Reading an antibody interface: mutations against a T9SS sorting domain

The target is a T9SS type A sorting domain-containing protein from Ignavibacteriota; domains of this type mark proteins for export through the type IX secretion system. The sequence used here may be only one domain of the full protein.

Target sequence: MKSQTNFSLEQNYPNPFNPVTKISFHIPNVGDALYASATLGIYNILGELVTTLINQNLSAGKYEIEFDASNLTSGIYYYRLLTNNFTQTRKMLLVK

The binder is an antibody Fv, a heavy-chain variable domain paired with a light-chain one. Residues are numbered sequentially along each chain as shown.

Starting design: VH: EVQLVESGGGLVQPGGSLRLSCAASGYTFSDYEINWVRQAPGKGLEWMGWILTDDGIPIYADSVKGRFTFSLDTSKSTAYLQMNSLRAEDTAVYYCARNEPPSSFDYWGQGTLVTVSS VL: DIQMTQSPSSLSASVGDRVTITCKASQNIYIFLAWYQQKPGKAPKALIYSASTLQSGVPYRFSGSGSGTDFTLTISSLQPEDFATYYCQQLYGMKYTFGQGTKVEIK

Here is the predicted structure of the unmutated complex.
Amino acid sequence: MKSQTNFSLEQNYPNPFNPVTKISFHIPNVGDALYASATLGIYNILGELVTTLINQNLSAGKYEIEFDASNLTSGIYYYRLLTNNFTQTRKMLLVK
Amino acid sequence: EVQLVESGGGLVQPGGSLRLSCAASGYTFSDYEINWVRQAPGKGLEWMGWILTDDGIPIYADSVKGRFTFSLDTSKSTAYLQMNSLRAEDTAVYYCARNEPPSSFDYWGQGTLVTVSS
Amino acid sequence: DIQMTQSPSSLSASVGDRVTITCKASQNIYIFLAWYQQKPGKAPKALIYSASTLQSGVPYRFSGSGSGTDFTLTISSLQPEDFATYYCQQLYGMKYTFGQGTKVEIK
């Protein structure tokens, strides 16, 4: 489904989680200094944005972001990494 | 060659049900999302939702949530749109289209007309 | 939900004219915008994705620009086959919405 020329979005760990998990992803070196835009958003099962964890230009590298869902209800959530030439969506399970 | 072919449209009475099919060929079905888009006569395009073709849950636009259901038969590379409790305002040409964001909807079917009339 | 508003709703133009269509998003969608052309009785055809990247096979007279909330489709020299309705679409997030369309008519 998704093209993966050195980009990656990893499954969150731990999963299931309560209430904190880590989300890791990789931005490849494509020869230029910065990527134009990267967003990492958390969505509910209806596709509605819950919160944005990343919204900035990122340089090449590996990233690990902590997500704290203390104010959310138990259930399935999606997280999506969206850049100008790579998208991947994964689901995670919050069990409080 | 990439093809999407909708079928199953027709005339149906208010309150009725209809199932549309979107048969895909010429590409790896699991690599792309399938979107449903409708267009009422003389009106613009209305995005209805999408379904992940590998293992995801469907996402619906608010206007169709609850009455319409997306499903797949991956062995046939086919997406389905089940429409229930149809109303006159559901009269439209129904399209399926494939997508992998941030790309556009690069291939569309020809559309199938659904007419809801008593 | 993100609303997309196109301007103008319709316009009349002559072959050879430069045509500009704008699309405004109700919130920041960064570059995640596509443009489509639709002729009567046909499915839409993709023209541009990621705000400014031309779809394969689309003539260079079509160009897109913008980011954030304000986007523009330009046809540098209108041709007879360009009389159609044009739609913008945002693809930010997980719900994708279309603008209401701009009809380009022969003058």

In the starting model, both chains share a patch of target strands and the loops beside them. Heavy-chain Glu33 forms a salt bridge with target Arg80, Ile57 rests against target Tyr78, Ile59 against Gly47, and Pro102 against Asn84 and Asn85. From the light chain, Met94 sits among target Tyr43, Gly47, Tyr78 and Arg80, while Phe32 covers Leu82 and Thr83. Light-chain Tyr96 hydrogen-bonds to Arg80, as does the backbone of Gly93.

Structures and binding effects alike are computed estimates from a structure prediction model, plausible guesses that no experiment has tested. Each variant below is compared with the parent, meaning the best-ranked design so far.

1. The first variant carries light-chain M94V, in CDR-L3. It is predicted to impair binding, so the parent stays. In the parent, Met94 lies against target Tyr43, Gly47, Tyr78 and Arg80. The model gives no reliable placement for Val94, so its new contacts can't be read. Valine is shorter than methionine, and probably fills this spot less well.

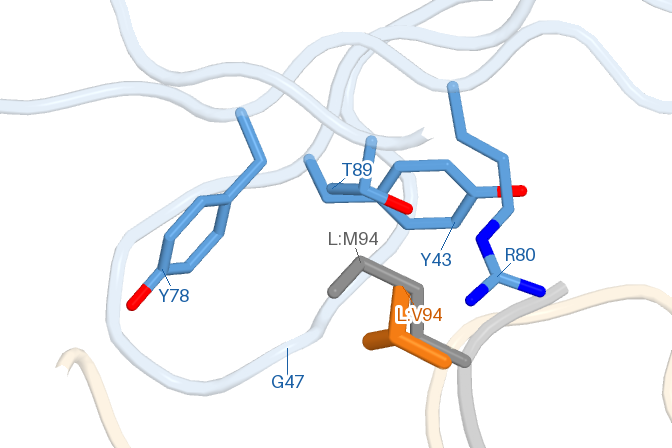
Light-chain M94V with target Tyr43, Gly47, Tyr78, Arg80 and Thr89; the old side chain is gray, the new one orange and the target's residues blue. Here and below, any dashes link polar atoms that lie close in one sampled model; only those that persist from model to model count as bonds in the text.

2. Next comes heavy-chain D31L, in CDR-H1. The variant ranks about level with the parent in silico, and the parent is kept. Asp31 only grazes target Lys2, and Leu31 has no lasting contact with the target. An acid near a lysine could in principle help, but this one seems too loosely engaged to matter.

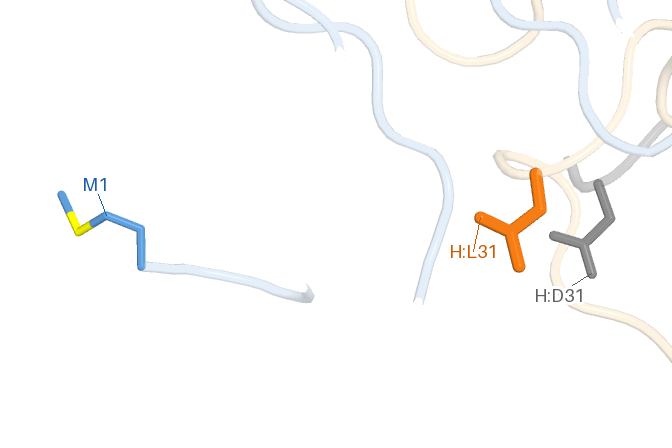
Heavy-chain D31L, drawn with target Met1.

3. Two neighboring light-chain mutations arrive together in CDR-L3: G93R and M94K. This variant ranks far lower in predicted binding, and the parent remains. Gly93 had offered a backbone hydrogen bond to target Arg80, and Met94 had touched that same arginine along with Tyr43, Gly47 and Tyr78. Neither new residue is placed with confidence. Both add positive charge beside a positively charged arginine, so repulsion is a likely cause, though the pair can't be split.

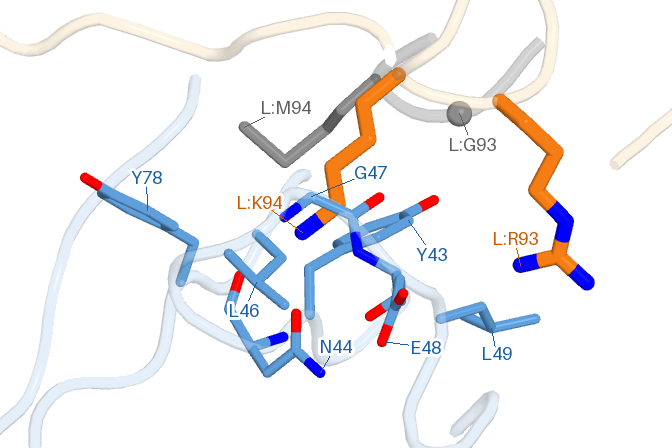
Light-chain G93R and M94K, laid onto the earlier design's pose, with target residues including Tyr43, Gly47 and Tyr78.

4. Another pair follows, this time in the heavy chain: S30M in CDR-H1 and W50E in CDR-H2. Together they strongly impair predicted binding, and neither is carried forward. Ser30 had no steady contact with the target, and Trp50 touched Arg80 only lightly. A glutamate near an arginine might look attractive, yet the model finds no dependable position for it. The earlier contacts don't explain so large a drop, nor show which mutation is responsible.

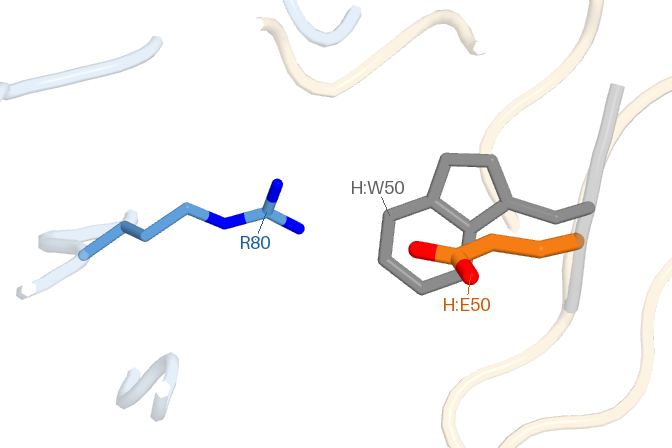
Heavy-chain W50E, drawn with target Arg80.

5. Heavy-chain P102T changes the tip of CDR-H3. It is predicted to improve binding, and the variant becomes the new parent. The new side chain itself does little: Pro102 lay against target Asn84 and Asn85, while Thr102 makes only slight contact with Asn85 and Phe86. Its neighbor, heavy-chain Pro101, now rests on Phe86 and forms backbone-to-backbone hydrogen bonds with Phe86 and Thr87. The gain may therefore come from how the loop settles, more than from threonine's own contacts.

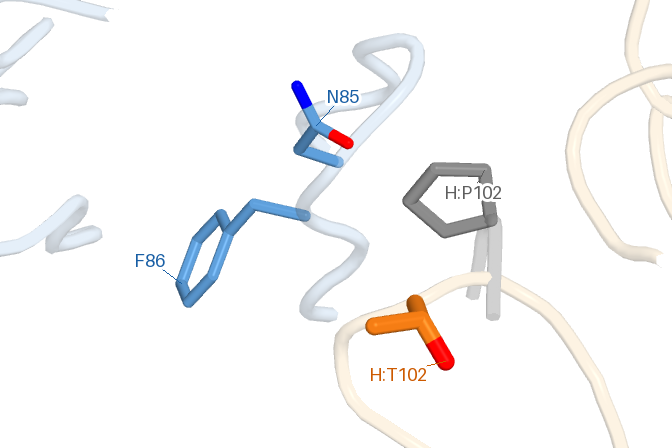
Heavy-chain P102T with target Asn85 and Phe86, the old binder laid onto the new pose.

6. The next variant joins heavy-chain D55N, in CDR-H2, with light-chain Y96G, in CDR-L3. It falls far below the parent in predicted binding, and Thr102 is still the only mutation carried. Asp55 sat loosely by target Lys91; Tyr96 both hydrogen-bonded to Arg80 and lay against it. Neither replacement is confidently placed. Asparagine gives up a negative charge near a lysine, and glycine gives up a whole aromatic side chain, so either loss could contribute.

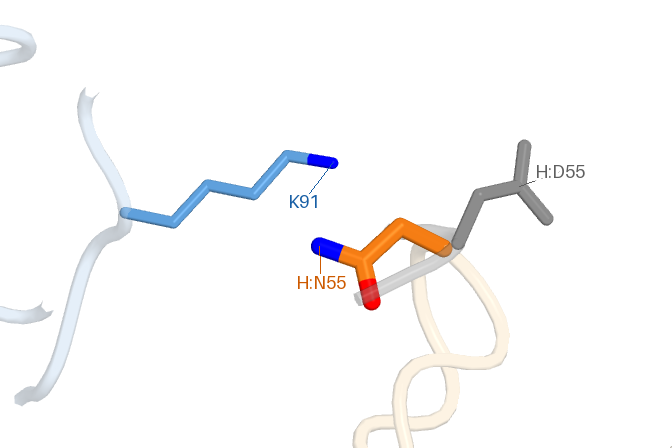
Heavy-chain D55N, drawn with target Lys91.

7. Heavy-chain D54E, in CDR-H2, is now combined with light-chain F32L, in CDR-L1. The pair underperforms the parent by a wide margin in silico, and the parent holds. Asp54 had no steady target contact, whereas Phe32 covered target Leu82 and Thr83. The model is unsure where either new residue goes. Losing the aromatic ring at position 32 is the more obvious suspect, but this variant alone can't confirm it.

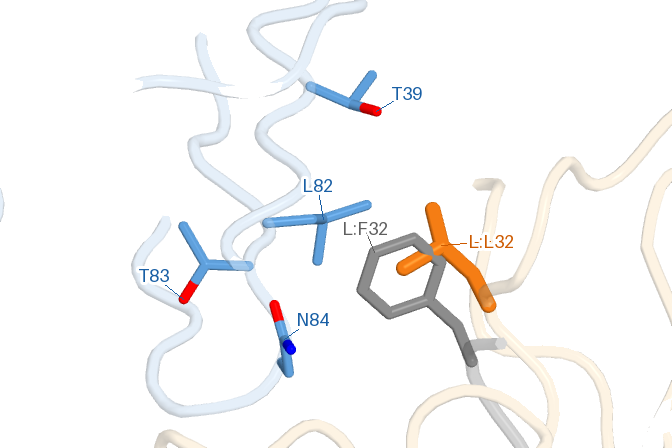
Light-chain F32L with target Thr39, Leu82, Thr83 and Asn84.

8. Heavy-chain I57A trims a CDR-H2 side chain to a single methyl group. The variant ranks far higher in predicted binding and becomes the new parent, now carrying Thr102 and Ala57. Ile57 had only light contact with target Ile76 and Tyr78; Ala57 sits against Tyr78 and Lys91. Nearby, heavy-chain Leu52 reaches Arg90 and the backbone of Pro58 hydrogen-bonds to Tyr78, while Pro101 gives up its bond with Phe86. The smaller residue plausibly lets CDR-H2 lie closer to the target.

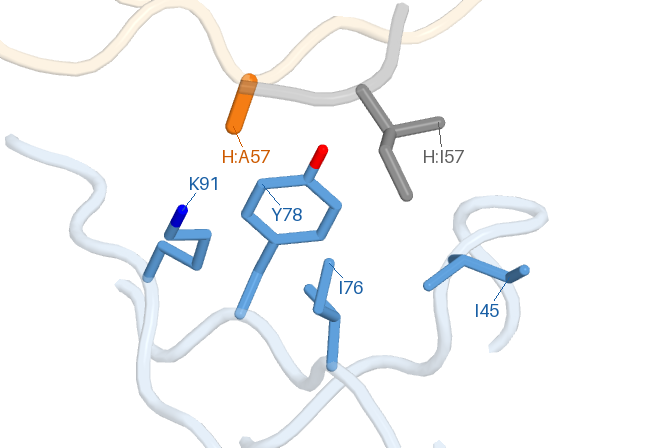
Heavy-chain I57A with target Ile45, Ile76, Tyr78 and Lys91.

9. Two positions along, heavy-chain I59S swaps a greasy side chain for a small polar one. It is predicted to impair binding severely, and the parent is unchanged. Ile59 rests on target Tyr78, but Ser59 has no steady contact. The damage spreads: heavy-chain Leu52 leaves Arg90, and both Asp55 and Ala57 leave Lys91, with only a new Thr102 contact on Asn85 in return. Serine probably offers too little hydrophobic surface here.

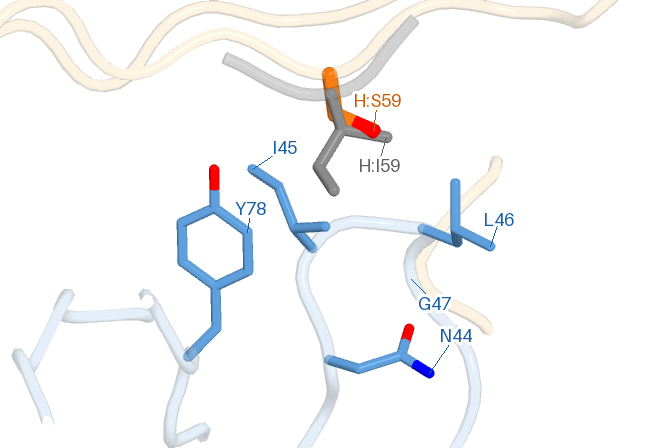
Heavy-chain I59S with target residues including Ile45, Leu46, Gly47 and Tyr78.

10. The same position then takes a large aromatic residue, heavy-chain I59Y. This variant ranks lower than the parent in silico and is dropped. On paper it looks busy: the Tyr59 side chain hydrogen-bonds to the backbone of target Leu46 and covers Leu46 and Gly47. Heavy-chain Trp50 also gains Thr89, Thr102 gains Asn85, and the light-chain Tyr92 backbone bonds to Arg80. Against that, Ile59's contact with Tyr78 goes, as does Ala57's. The contacts don't settle why the balance is unfavorable.

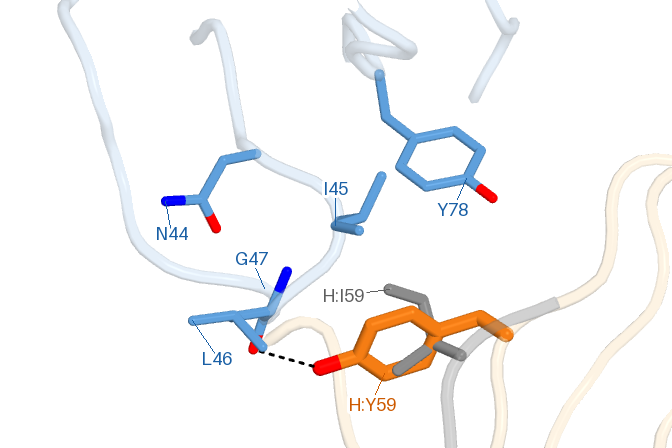
Heavy-chain I59Y with target residues including Leu46, Gly47 and Tyr78.

11. Light-chain F32L returns, now by itself. It is predicted to impair binding, and Phe32 stays. In the current parent, Phe32 spans target Leu82, Thr83 and Asn84; Leu32 keeps only Leu82. Leucine is hydrophobic but smaller and not aromatic, so it likely covers less of this surface. The mutation is thus unfavorable without D54E, though how much D54E added to the earlier drop remains unknown.

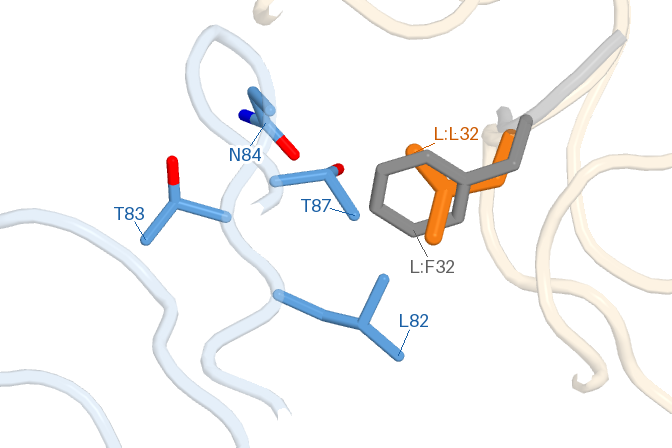
Light-chain F32L with target Leu82, Thr83, Asn84 and Thr87.

12. Heavy-chain W50F exchanges one aromatic for a smaller one in CDR-H2. Predicted binding is essentially unchanged, and the parent keeps its tryptophan. Trp50 leans on target Tyr78, while Phe50 has no steady contact at all. The model seems to give that tryptophan contact little weight, perhaps because a large hydrophobic residue is retained either way.

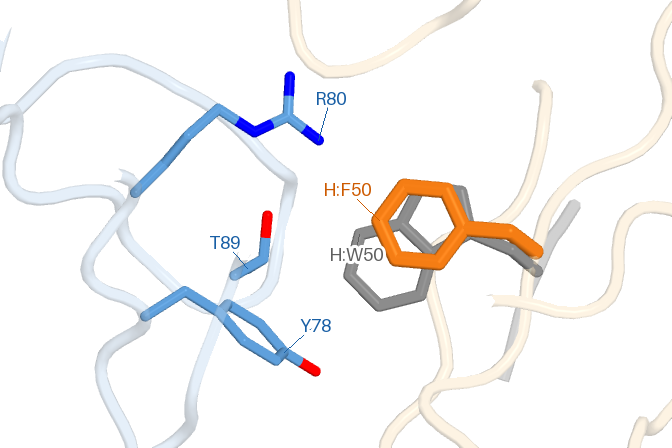
Heavy-chain W50F with target Tyr78, Arg80 and Thr89.

13. Heavy-chain A57F places a bulky ring where the parent has alanine. The variant is predicted to bind far less well, and Ala57 is retained. Phe57 still meets target Tyr78 and Lys91 and even adds Ile76. Elsewhere, though, heavy-chain Trp50 leaves Tyr78, Leu52 leaves Arg90, and Ser103 loses its hydrogen bond to Thr87; new contacts from Thr102 to Asn85 and light-chain Tyr30 to Asn55 don't make up for it. Bulk at this position probably pushes neighbors out of place.

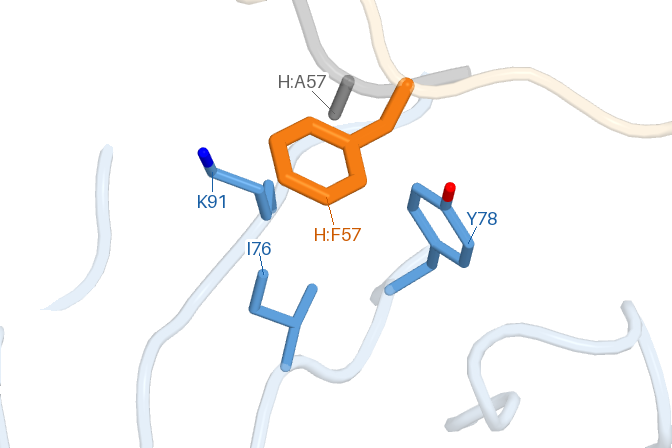
Heavy-chain A57F with target Ile76, Tyr78 and Lys91.

14. Heavy-chain D55E lengthens an acidic side chain in CDR-H2. It performs about as well as the parent in silico, and the parent carries on. Asp55 lies against target Lys91 and forms a salt bridge with it; Glu55 does both as well. The negative charge is preserved, which probably explains the lack of change.

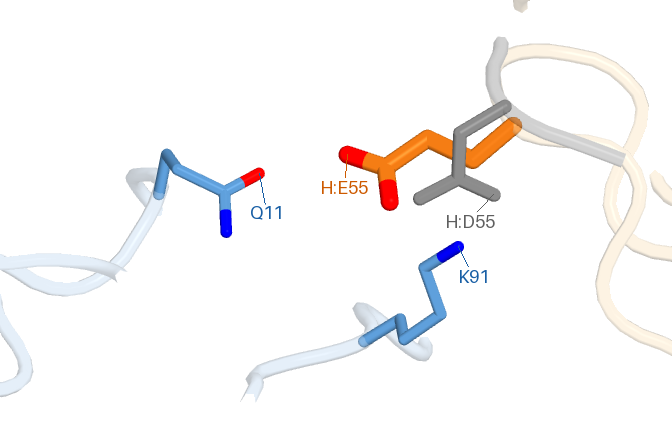
Heavy-chain D55E with target Gln11 and Lys91.

15. Heavy-chain S103N, in CDR-H3, is paired with light-chain L91F, in CDR-L3. The variant outperforms the parent in silico and takes its place, adding Asn103 and Phe91 to Thr102 and Ala57. Asn103 keeps the hydrogen bond to target Thr87 that Ser103 made. Leu91 barely met Arg80, whereas Phe91 bonds to it through its backbone, as light-chain Tyr92 now does. Tyr96 loses its contacts with that arginine. The new backbone bonds may outweigh that loss, but the pair's credit can't be divided.

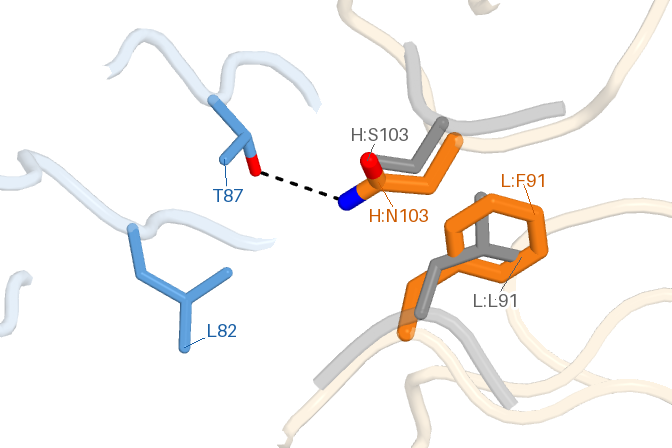
Heavy-chain S103N and light-chain L91F with target Leu82 and Thr87.

16. Heavy-chain N103G strips the side chain from the residue just introduced. It is predicted to impair binding, so Asn103 stays. Asn103 hydrogen-bonds to target Thr87, and Gly103 merely skims it. The backbone of heavy-chain Pro101 picks up a bond to Thr87, but light-chain Tyr92 loses its backbone bond to Arg80. Glycine has no side chain to replace asparagine's polar contact, a likely reason for the decline.

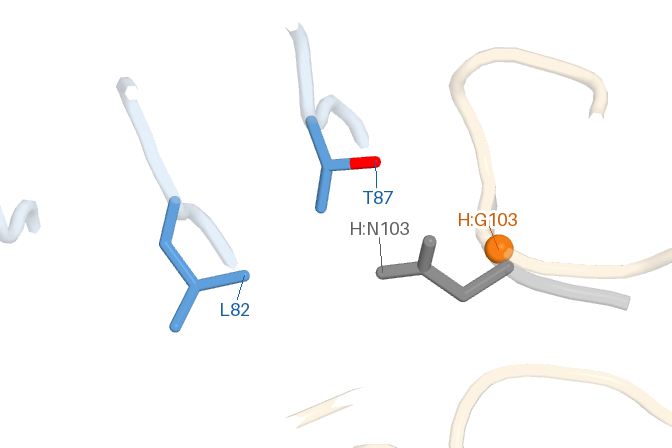
Heavy-chain N103G with target Leu82 and Thr87.

The best-ranked design therefore carries heavy-chain I57A, P102T and S103N with light-chain L91F, and its predicted binding is far better than the start's.

Final design: VH: EVQLVESGGGLVQPGGSLRLSCAASGYTFSDYEINWVRQAPGKGLEWMGWILTDDGAPIYADSVKGRFTFSLDTSKSTAYLQMNSLRAEDTAVYYCARNEPTNSFDYWGQGTLVTVSS VL: DIQMTQSPSSLSASVGDRVTITCKASQNIYIFLAWYQQKPGKAPKALIYSASTLQSGVPYRFSGSGSGTDFTLTISSLQPEDFATYYCQQFYGMKYTFGQGTKVEIK

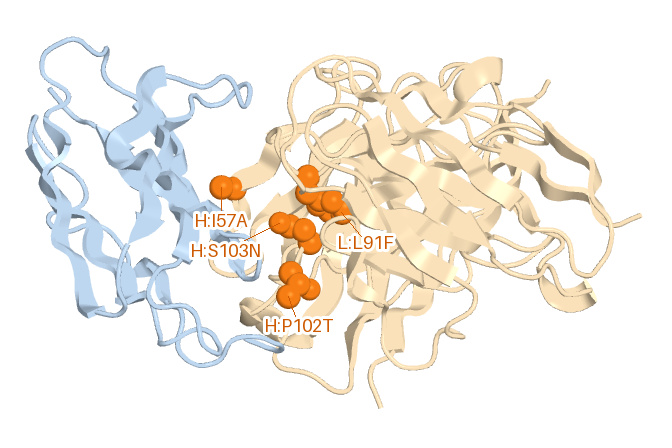
The whole final complex, with the target in pale blue, the binder in pale orange and the side chains that differ from the start as orange spheres.

What this target wants from a binder

The predictions favor a heavy-chain CDR-H2 that lies close to target Tyr78, Arg90 and Lys91. Position 57 calls for a small side chain: alanine ranks well above both isoleucine and phenylalanine. Position 59 suits isoleucine, with polar serine and bulky tyrosine both ranking lower. At position 55 an acid fits beside Lys91, and aspartate and glutamate serve about equally; asparagine was seen only alongside another mutation. Asp54 forms a salt bridge with Arg90 in the final model, but its own importance is untested. Position 50 accepts tryptophan or phenylalanine, while glutamate is doubtful, having appeared only in a pair.

In CDR-H3, threonine is favored over proline at position 102. A polar side chain that can hydrogen-bond to target Thr87 suits position 103, where asparagine beats glycine; whether it beats serine is unresolved.

On the light chain, the predictions favor an aromatic Phe32 over target Leu82, Thr83 and Asn84, and a long, uncharged Met94 among Tyr43, Gly47, Tyr78 and Arg80. Phe91 looks promising, though it was tested only together with S103N.

What to avoid is mostly bulk at heavy-chain position 57, lost hydrophobic cover at heavy-chain 59 or light-chain 32, and, more tentatively, added positive charge near target Arg80. New contacts alone are a poor guide: several lower-ranked variants gained some while losing others nearby.